Student: The target is a Halobacteriales protein containing a PadR transcription regulator N-terminal domain. Its site combines a largely hydrophobic helical surface, edged with charges, and neighbouring loops.

Target sequence: MLFDDEAFQFRESLVKQNLDEILLLLVAHRSADTHGKGLMTDLVTVFDTHLSPGTVYPRLHDLESDGYLDVQELVRTKEYQVAHTDALVERITAAMEQHLALGLFFRAALDDLD

Starting minibinder, 92 residues: NEETKKRVRELWQEIAETAERVIDKYSDEVRAIVKEMLRLARDNPGDPKAIERIAELLEEYMKLVRVILKEILREARDPIEQLLEIIRELSQ

A model of the two together, with the target as the first chain:
């Protein structure tokens, strides 16, 4: 119903399962004010997905801890930037290949149900 | 705002339609590989030779996945770039 001829919409569960990769790309492409509140607004605008701070901030922390993001601590907030572009590209490329491979398998297997 | 959300949904729809068109182009080749892997698994449970052949087919499958992905990204370049521009503008 939501995807008739009007518009495509992501499921929230899919966004949550891929939240790390989505956050990395949002940080990489924002021009300024890359703080948690801004990223949560991006999730609403771009993905129509409303996630709580309790869901988003732990992922940002882990991405920093794992070396994907650098953080600049300001008086009242943290701002994020990509630490290593090559590592980001490798991770996102792998994610793209995995999702396409799984989607193609679904399509091929459905064709055999008759 | 609501106007931006509508534009974003339209861009996602364009990307999804482009991906479907490209995938359709390769549909027979993808289906053939998947059917053979499933046939081998069904007909030869635990057979080391079948397991080895399935692994070879999976490698061919992933090469095809990469070809399809590259074509999708090329064909959907314009709506993807517009979406990225919206992300940059949200920080204004």
């Amino acid at each position: 119903m939501l995807f008739d001829d009007e518009a495509f919409q992501f499921r929230e569960s899919l966004v949550k399962q891929n939240l790390d990769e989505i956050l990395l790309l949002l940080v990489a492409h924002r021009s300024a004010d890359t703080h948690g509140k801004g990223l949560m607004t991006d999730l609403v605008t771009v993905f129509d997905t409303h996630l709580s701070p309790g869901t988003v901030y732990p992922r940002l922390h882990d991405l920093e801890s794992d070396g994907y993001l650098d953080v600049q601590e300001l008086v009242r907030t943290k701002e994020y930037q990509v630490a290593h572009t090559d590592a980001l590209v490798e991770r996102i490329t792998a994610a793209m290949e995995q999702h396409l491979a799984l989607g193609l398998f679904f399509r091929a297997a459905l064709d055999d149900l008759d | 705002n609501e106007e931006t959300k509508k534009r974003v949904r339209e861009l996602w729809q364009e990307i999804a339609e482009t991906a479907e068109r490209v995938i359709d182009k390769y549909s027979d080749e993808v289906r053939a590989i998947v059917k053979e892997m499933l046939r081998l698994a069904r007909d030869n449970p635990g057979d080391p030779k079948a397991i080895e052949r399935i692994a070879e087919l999976l490698e061919e499958y992933m090469k095809l996945v990469r070809v399809i992905l590259k074509e999708i990204l090329r064909e959907a370049r314009d709506p993807i770039e517009q979406l990225l521009e919206i992300i940059r503008e949200l920080s204004q």

Tutor: All structures and binding outcomes here are computed predictions, not measurements. Each candidate carries replacements in the binder and is compared with the parent sequence, the best design so far.

Student: What happens with R31W?

Tutor: It ranks far lower. In helix 1, R31 forms a salt bridge with target D111. Tryptophan removes the charge and adds a bulky ring, but the complex is too uncertain to show which matters.

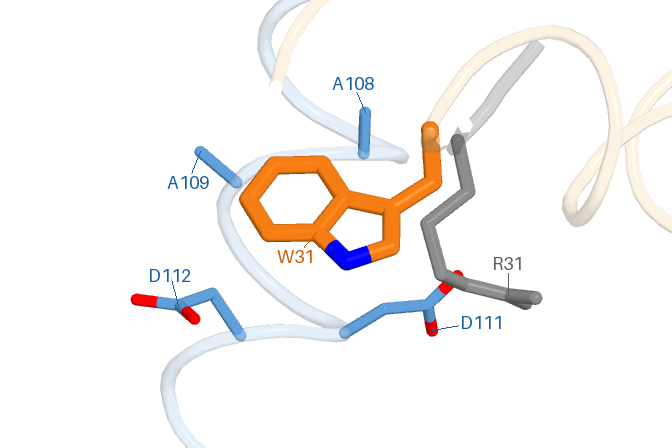
R31W near target D111 and D112, with the old side chain gray, the new one orange and target residues blue. Only one of the repeated predictions is pictured each time, with dashes for its possible hydrogen bonds; the text goes by what most predictions agree on, which may be fewer bonds.

Student: And K35T/L90V?

Tutor: Predicted affinity falls sharply. K35 in helix 1 pairs with target D112, while L90 in helix 2 rests against target T45. Shorter, beta-branched residues may lose reach or strain the helices, but no reliable arrangement emerges, and neither replacement is isolated.

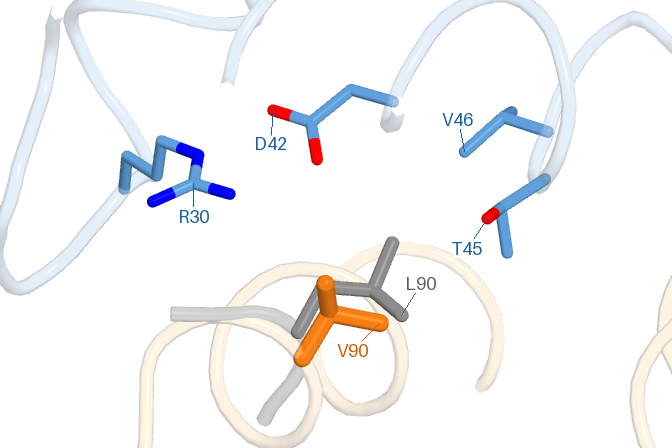
L90V beside target D42, T45 and V46.

Student: What about W12L?

Tutor: It is predicted to be very damaging. W12 in helix 1 nestles among target F8, F10, V46 and F47 and hydrogen-bonds to the V46 backbone. The candidate's placement is uncertain, but leucine probably underfills this pocket, and its side chain cannot donate that bond.

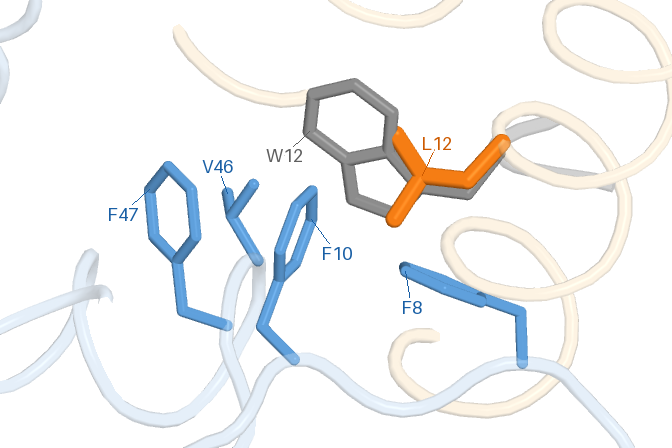
W12L among target F8, F10, V46 and F47.

Student: How does L69Q fare?

Tutor: It is a far poorer predicted binder, without a dependable binding geometry. L69 in helix 2 lies against target M96 and L100, a greasy patch that probably suits a polar amide badly.

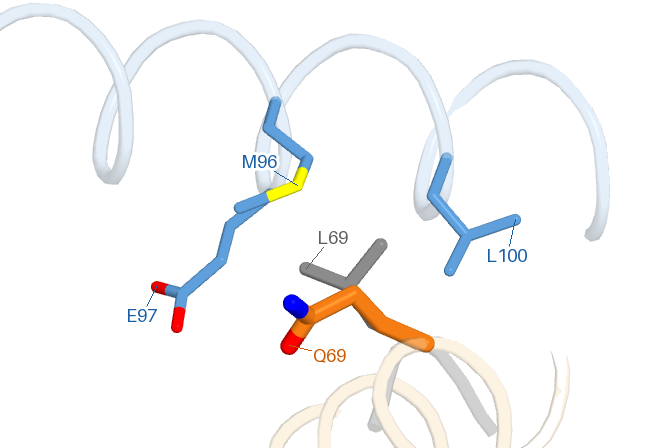
L69Q with target M96, E97 and L100.

Student: And R66P/I87K?

Tutor: The pair is predicted to weaken binding greatly. In helix 2, R66 forms a salt bridge with target E97, and I87 contacts target L26, H29 and V46. Proline could disrupt the helix and lysine could bury a charge, though the new contacts are unclear.

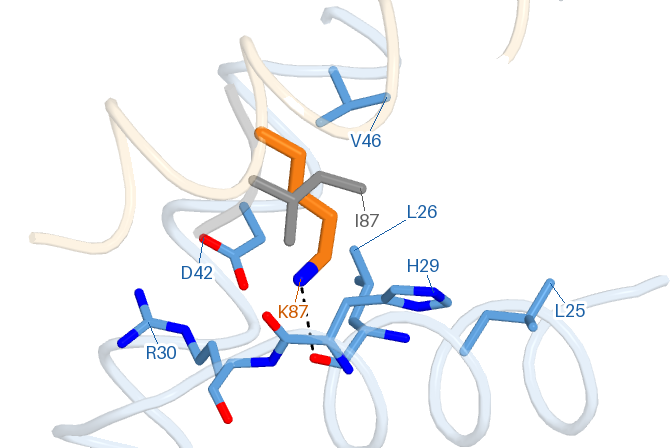
I87K near target L26, H29 and V46.

Student: What does W12H/R31L do?

Tutor: It ranks far lower, and the binder cannot be placed reliably. Histidine offers the aromatic pocket a smaller, more polar ring, while leucine cannot pair with target D111. Either could contribute.

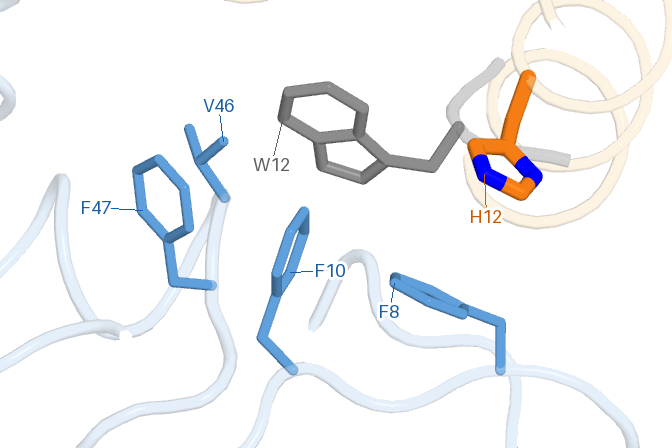
W12H among target F8, F10, V46 and F47.

Student: How about I87F?

Tutor: Predicted affinity falls steeply. With no trustworthy complex, I can only infer that the space by target L26, H29 and V46 prefers isoleucine's shape, so hydrophobicity alone is insufficient.

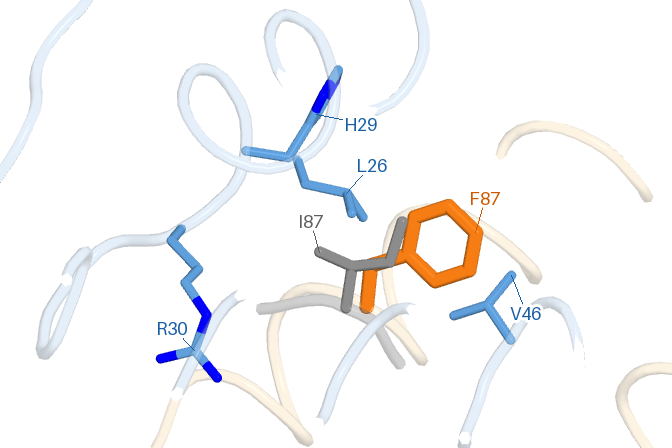
I87F beside target L26, H29, R30 and V46.

Student: And S27D?

Tutor: It is predicted to strengthen binding. S27 in helix 1 has no stable target partner, whereas aspartate forms a salt bridge with target R107. That added charge pair probably explains the gain, and S27D enters the parent sequence.

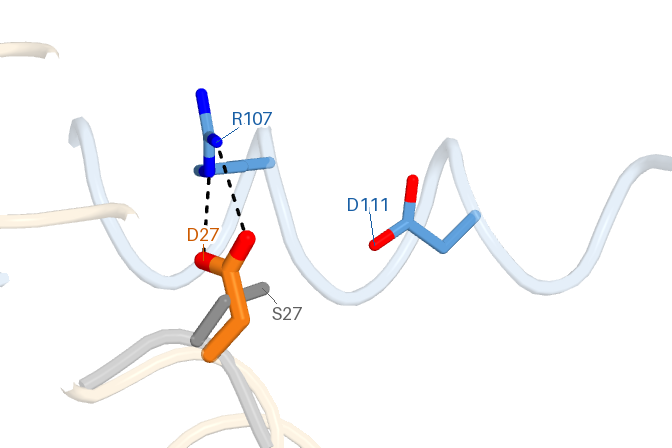
S27D near target R107 and D111.

Student: What comes of Q13M/L69Q?

Tutor: This is a much poorer predicted binder. In helix 1, Q13 hydrogen-bonds to the backbone of target F3, A7 and F8; methionine only leans against that loop. Q69 still meets target M96 and L100 but loses E97. L69Q ranks far lower alone too, so methionine's share is unknown.

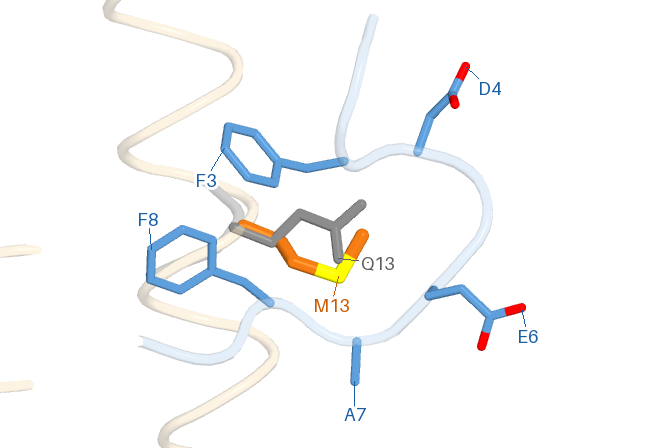
Q13M alongside target F3, E6, A7 and F8.

Student: And Y61V/R88K?

Tutor: These helix 2 replacements are predicted to be highly damaging together. Y61 hydrogen-bonds to the backbone of target A101 and F105, while valine makes no lasting contact. Position 88 only grazes target H29 and S31 either way. Losing tyrosine seems the likelier cause, though it is not isolated, and a new contact between binder I23 and target L100 does not compensate.

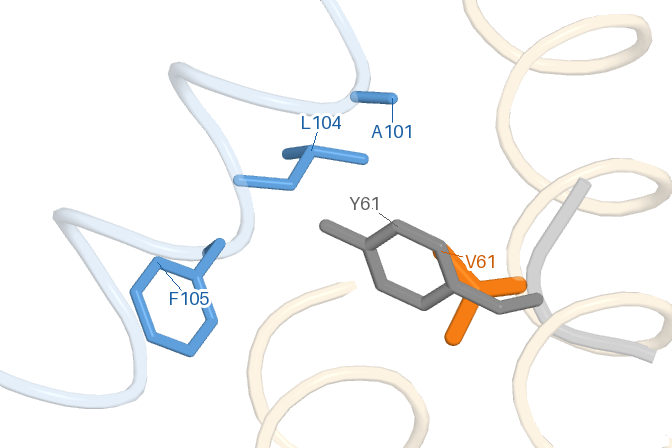
Y61V with target A101, L104 and F105.

Student: What about R31F?

Tutor: It is predicted to be tolerated, ranking about level, so the parent sequence keeps R31. Phenylalanine gives up the salt bridge but lies against target R107, A108 and D111, perhaps an even trade. The contrast with R31W may reflect ring size or the presence of D27.

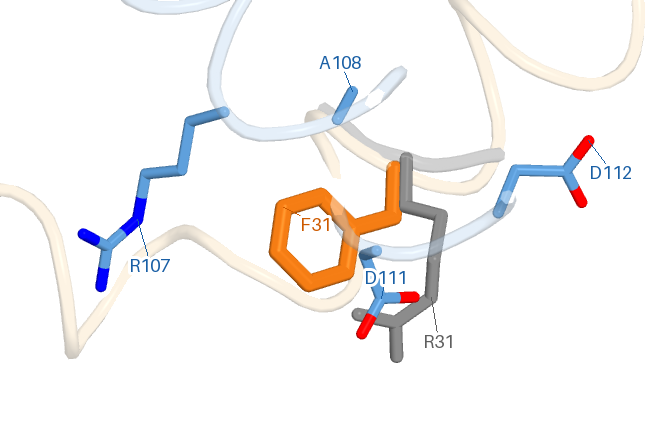
R31F beside target R107, A108 and D111.

Student: How does E20Q do?

Tutor: It ranks lower. E20 in helix 1 touches target M1, while glutamine only brushes target F3 and R107. Losing that contact, or a negative charge near R107, may be responsible.

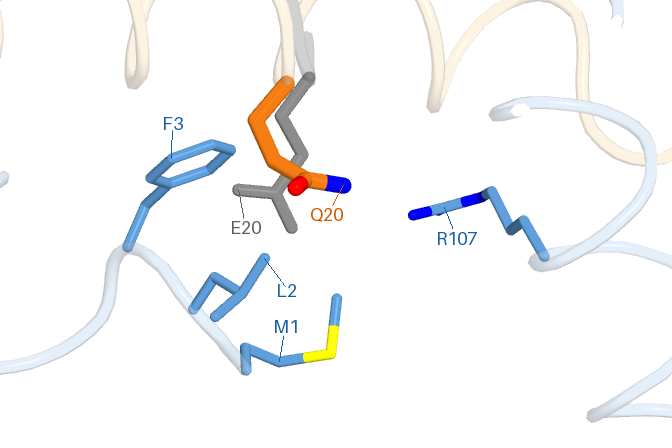
E20Q near target M1, F3 and R107.

Student: And K5Q?

Tutor: Predicted affinity is essentially unchanged. Early in helix 1, K5 skims target V44 and T45. Glutamine hydrogen-bonds to the V44 backbone, and binder Q13 gains packing against target F8, yet these contacts bring no clear benefit. K5 stays.

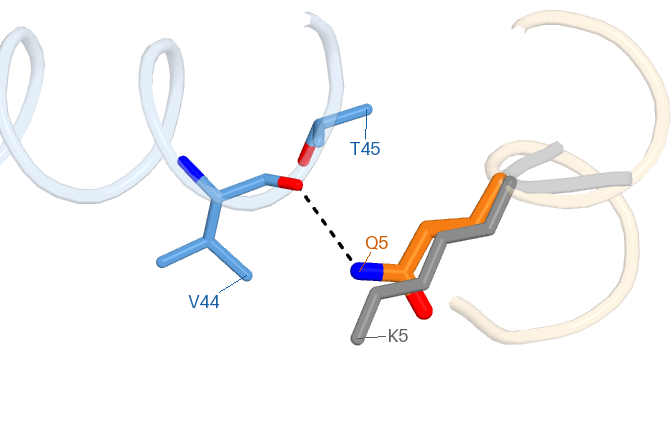
K5Q with target V44 and T45.

Student: What does I23Y do?

Tutor: It is predicted to weaken binding severely. I23 in helix 1 sits against target L104 and R107; tyrosine keeps both and adds target L100. The contacts do not explain the loss, although the larger ring might crowd the interface.

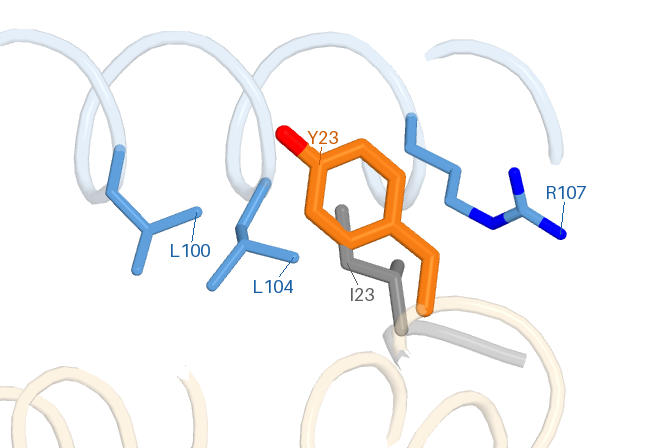
I23Y beside target L100, L104 and R107.

Student: How about V8A?

Tutor: Predicted affinity rises, and V8A joins the parent sequence. Alanine in helix 1 keeps valine's contact with target V46. Binder T4 and K5 now rest against target T45, and K5 forms a salt bridge with target D48, though binder S91 loses a hydrogen bond to target S31. The smaller side chain may let the helix settle closer.

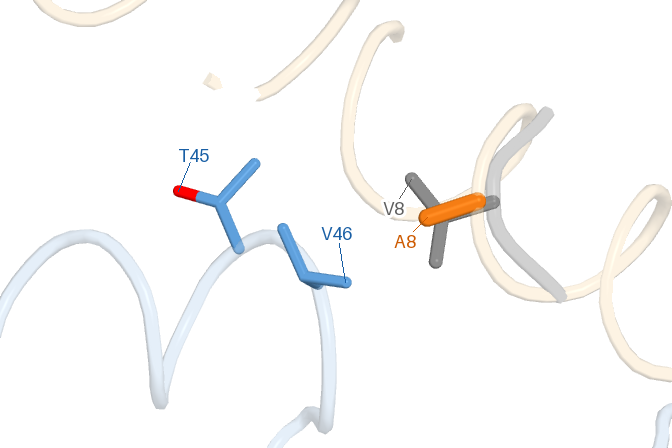
V8A with target T45 and V46.

Student: And D24E/L90N?

Tutor: The pair is predicted to be advantageous, and both are carried forward. In helix 1, D24's salt bridge with target R107 dwindles to a glancing contact. Meanwhile, N90 hydrogen-bonds to target D42 and T45, polar residues that leucine merely touches. Those bonds plausibly outweigh the lost bridge, but neither replacement appears alone.

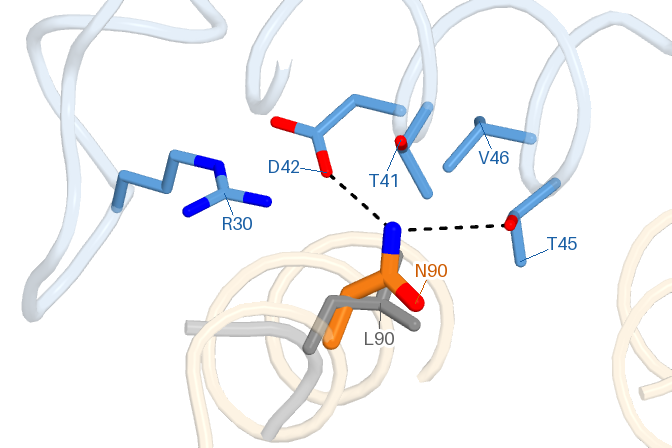
L90N near target R30, D42 and T45.

Student: What happens with R66A/I72Q?

Tutor: It ranks far lower. In helix 2, alanine loses the salt bridge to target E97, and glutamine scarcely reaches target L100, which I72 covers. Binder L69 and L73 also lose target E97 and M96, respectively. This stretch seems to loosen, despite new contacts from binder E20 to target L2 and binder N90 to target R30. The two effects cannot be separated.

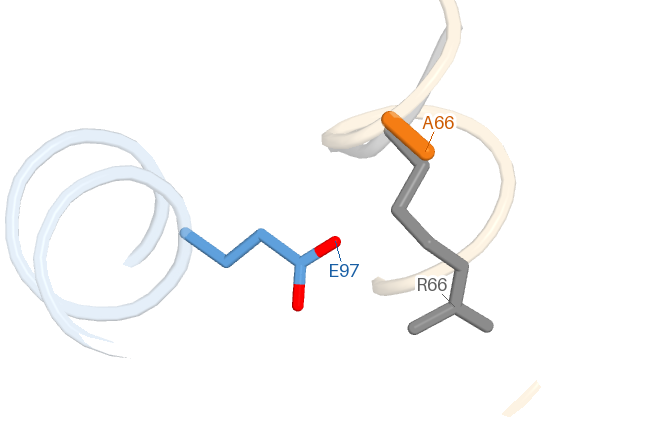
R66A beside target E97.

Student: And R88Y?

Tutor: It is predicted to be tolerated, with no clear gain, and is not kept. R88 hydrogen-bonds through its backbone to target S31, whereas tyrosine rests against that serine, suggesting that the arginine side chain contributes little.

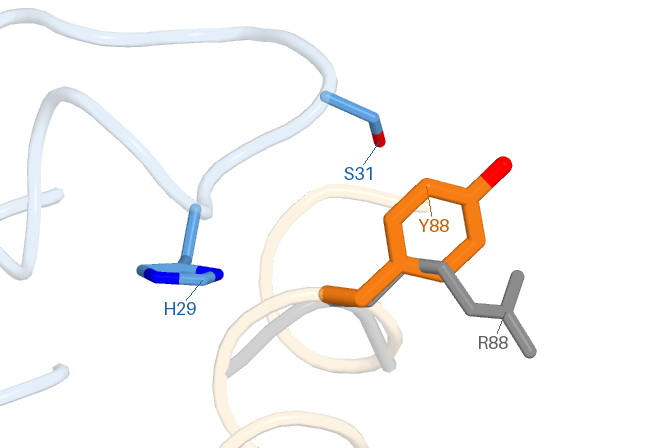
R88Y near target H29 and S31.

Student: Which design ranks highest overall?

Tutor: The one carrying V8A/D24E/S27D/L90N, a far better predicted binder than the start, with a confidently modelled interface.

Its sequence: NEETKKRARELWQEIAETAERVIEKYDDEVRAIVKEMLRLARDNPGDPKAIERIAELLEEYMKLVRVILKEILREARDPIEQLLEIIRENSQ

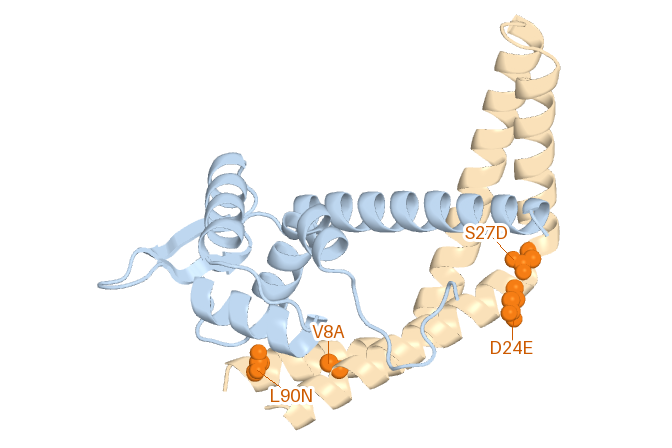
The final complex, with the target pale blue, the binder pale orange and the V8A/D24E/S27D/L90N side chains as orange spheres.

Student: So what does this target want from a binder?

Tutor: The predictions favor closely fitted hydrophobic anchors: W12 in the target's phenylalanine-rich pocket, I23 against target L104, L69 over target M96 and L100, and I87 beside target L26 and H29. Paired replacements suggest also keeping binder Y61, R66 and I72.

Around those anchors, they favor a small residue at binder position 8, aspartate at 27 facing target R107, glutamate at 20 and, alongside E24, asparagine at 90 to hydrogen-bond with target D42 and T45. Binder positions 5, 31 and 88 allow some variation, though tryptophan at 31 looks risky. They argue against shrinking binder W12, making L69 polar, or putting aromatic rings in place of I23 or I87.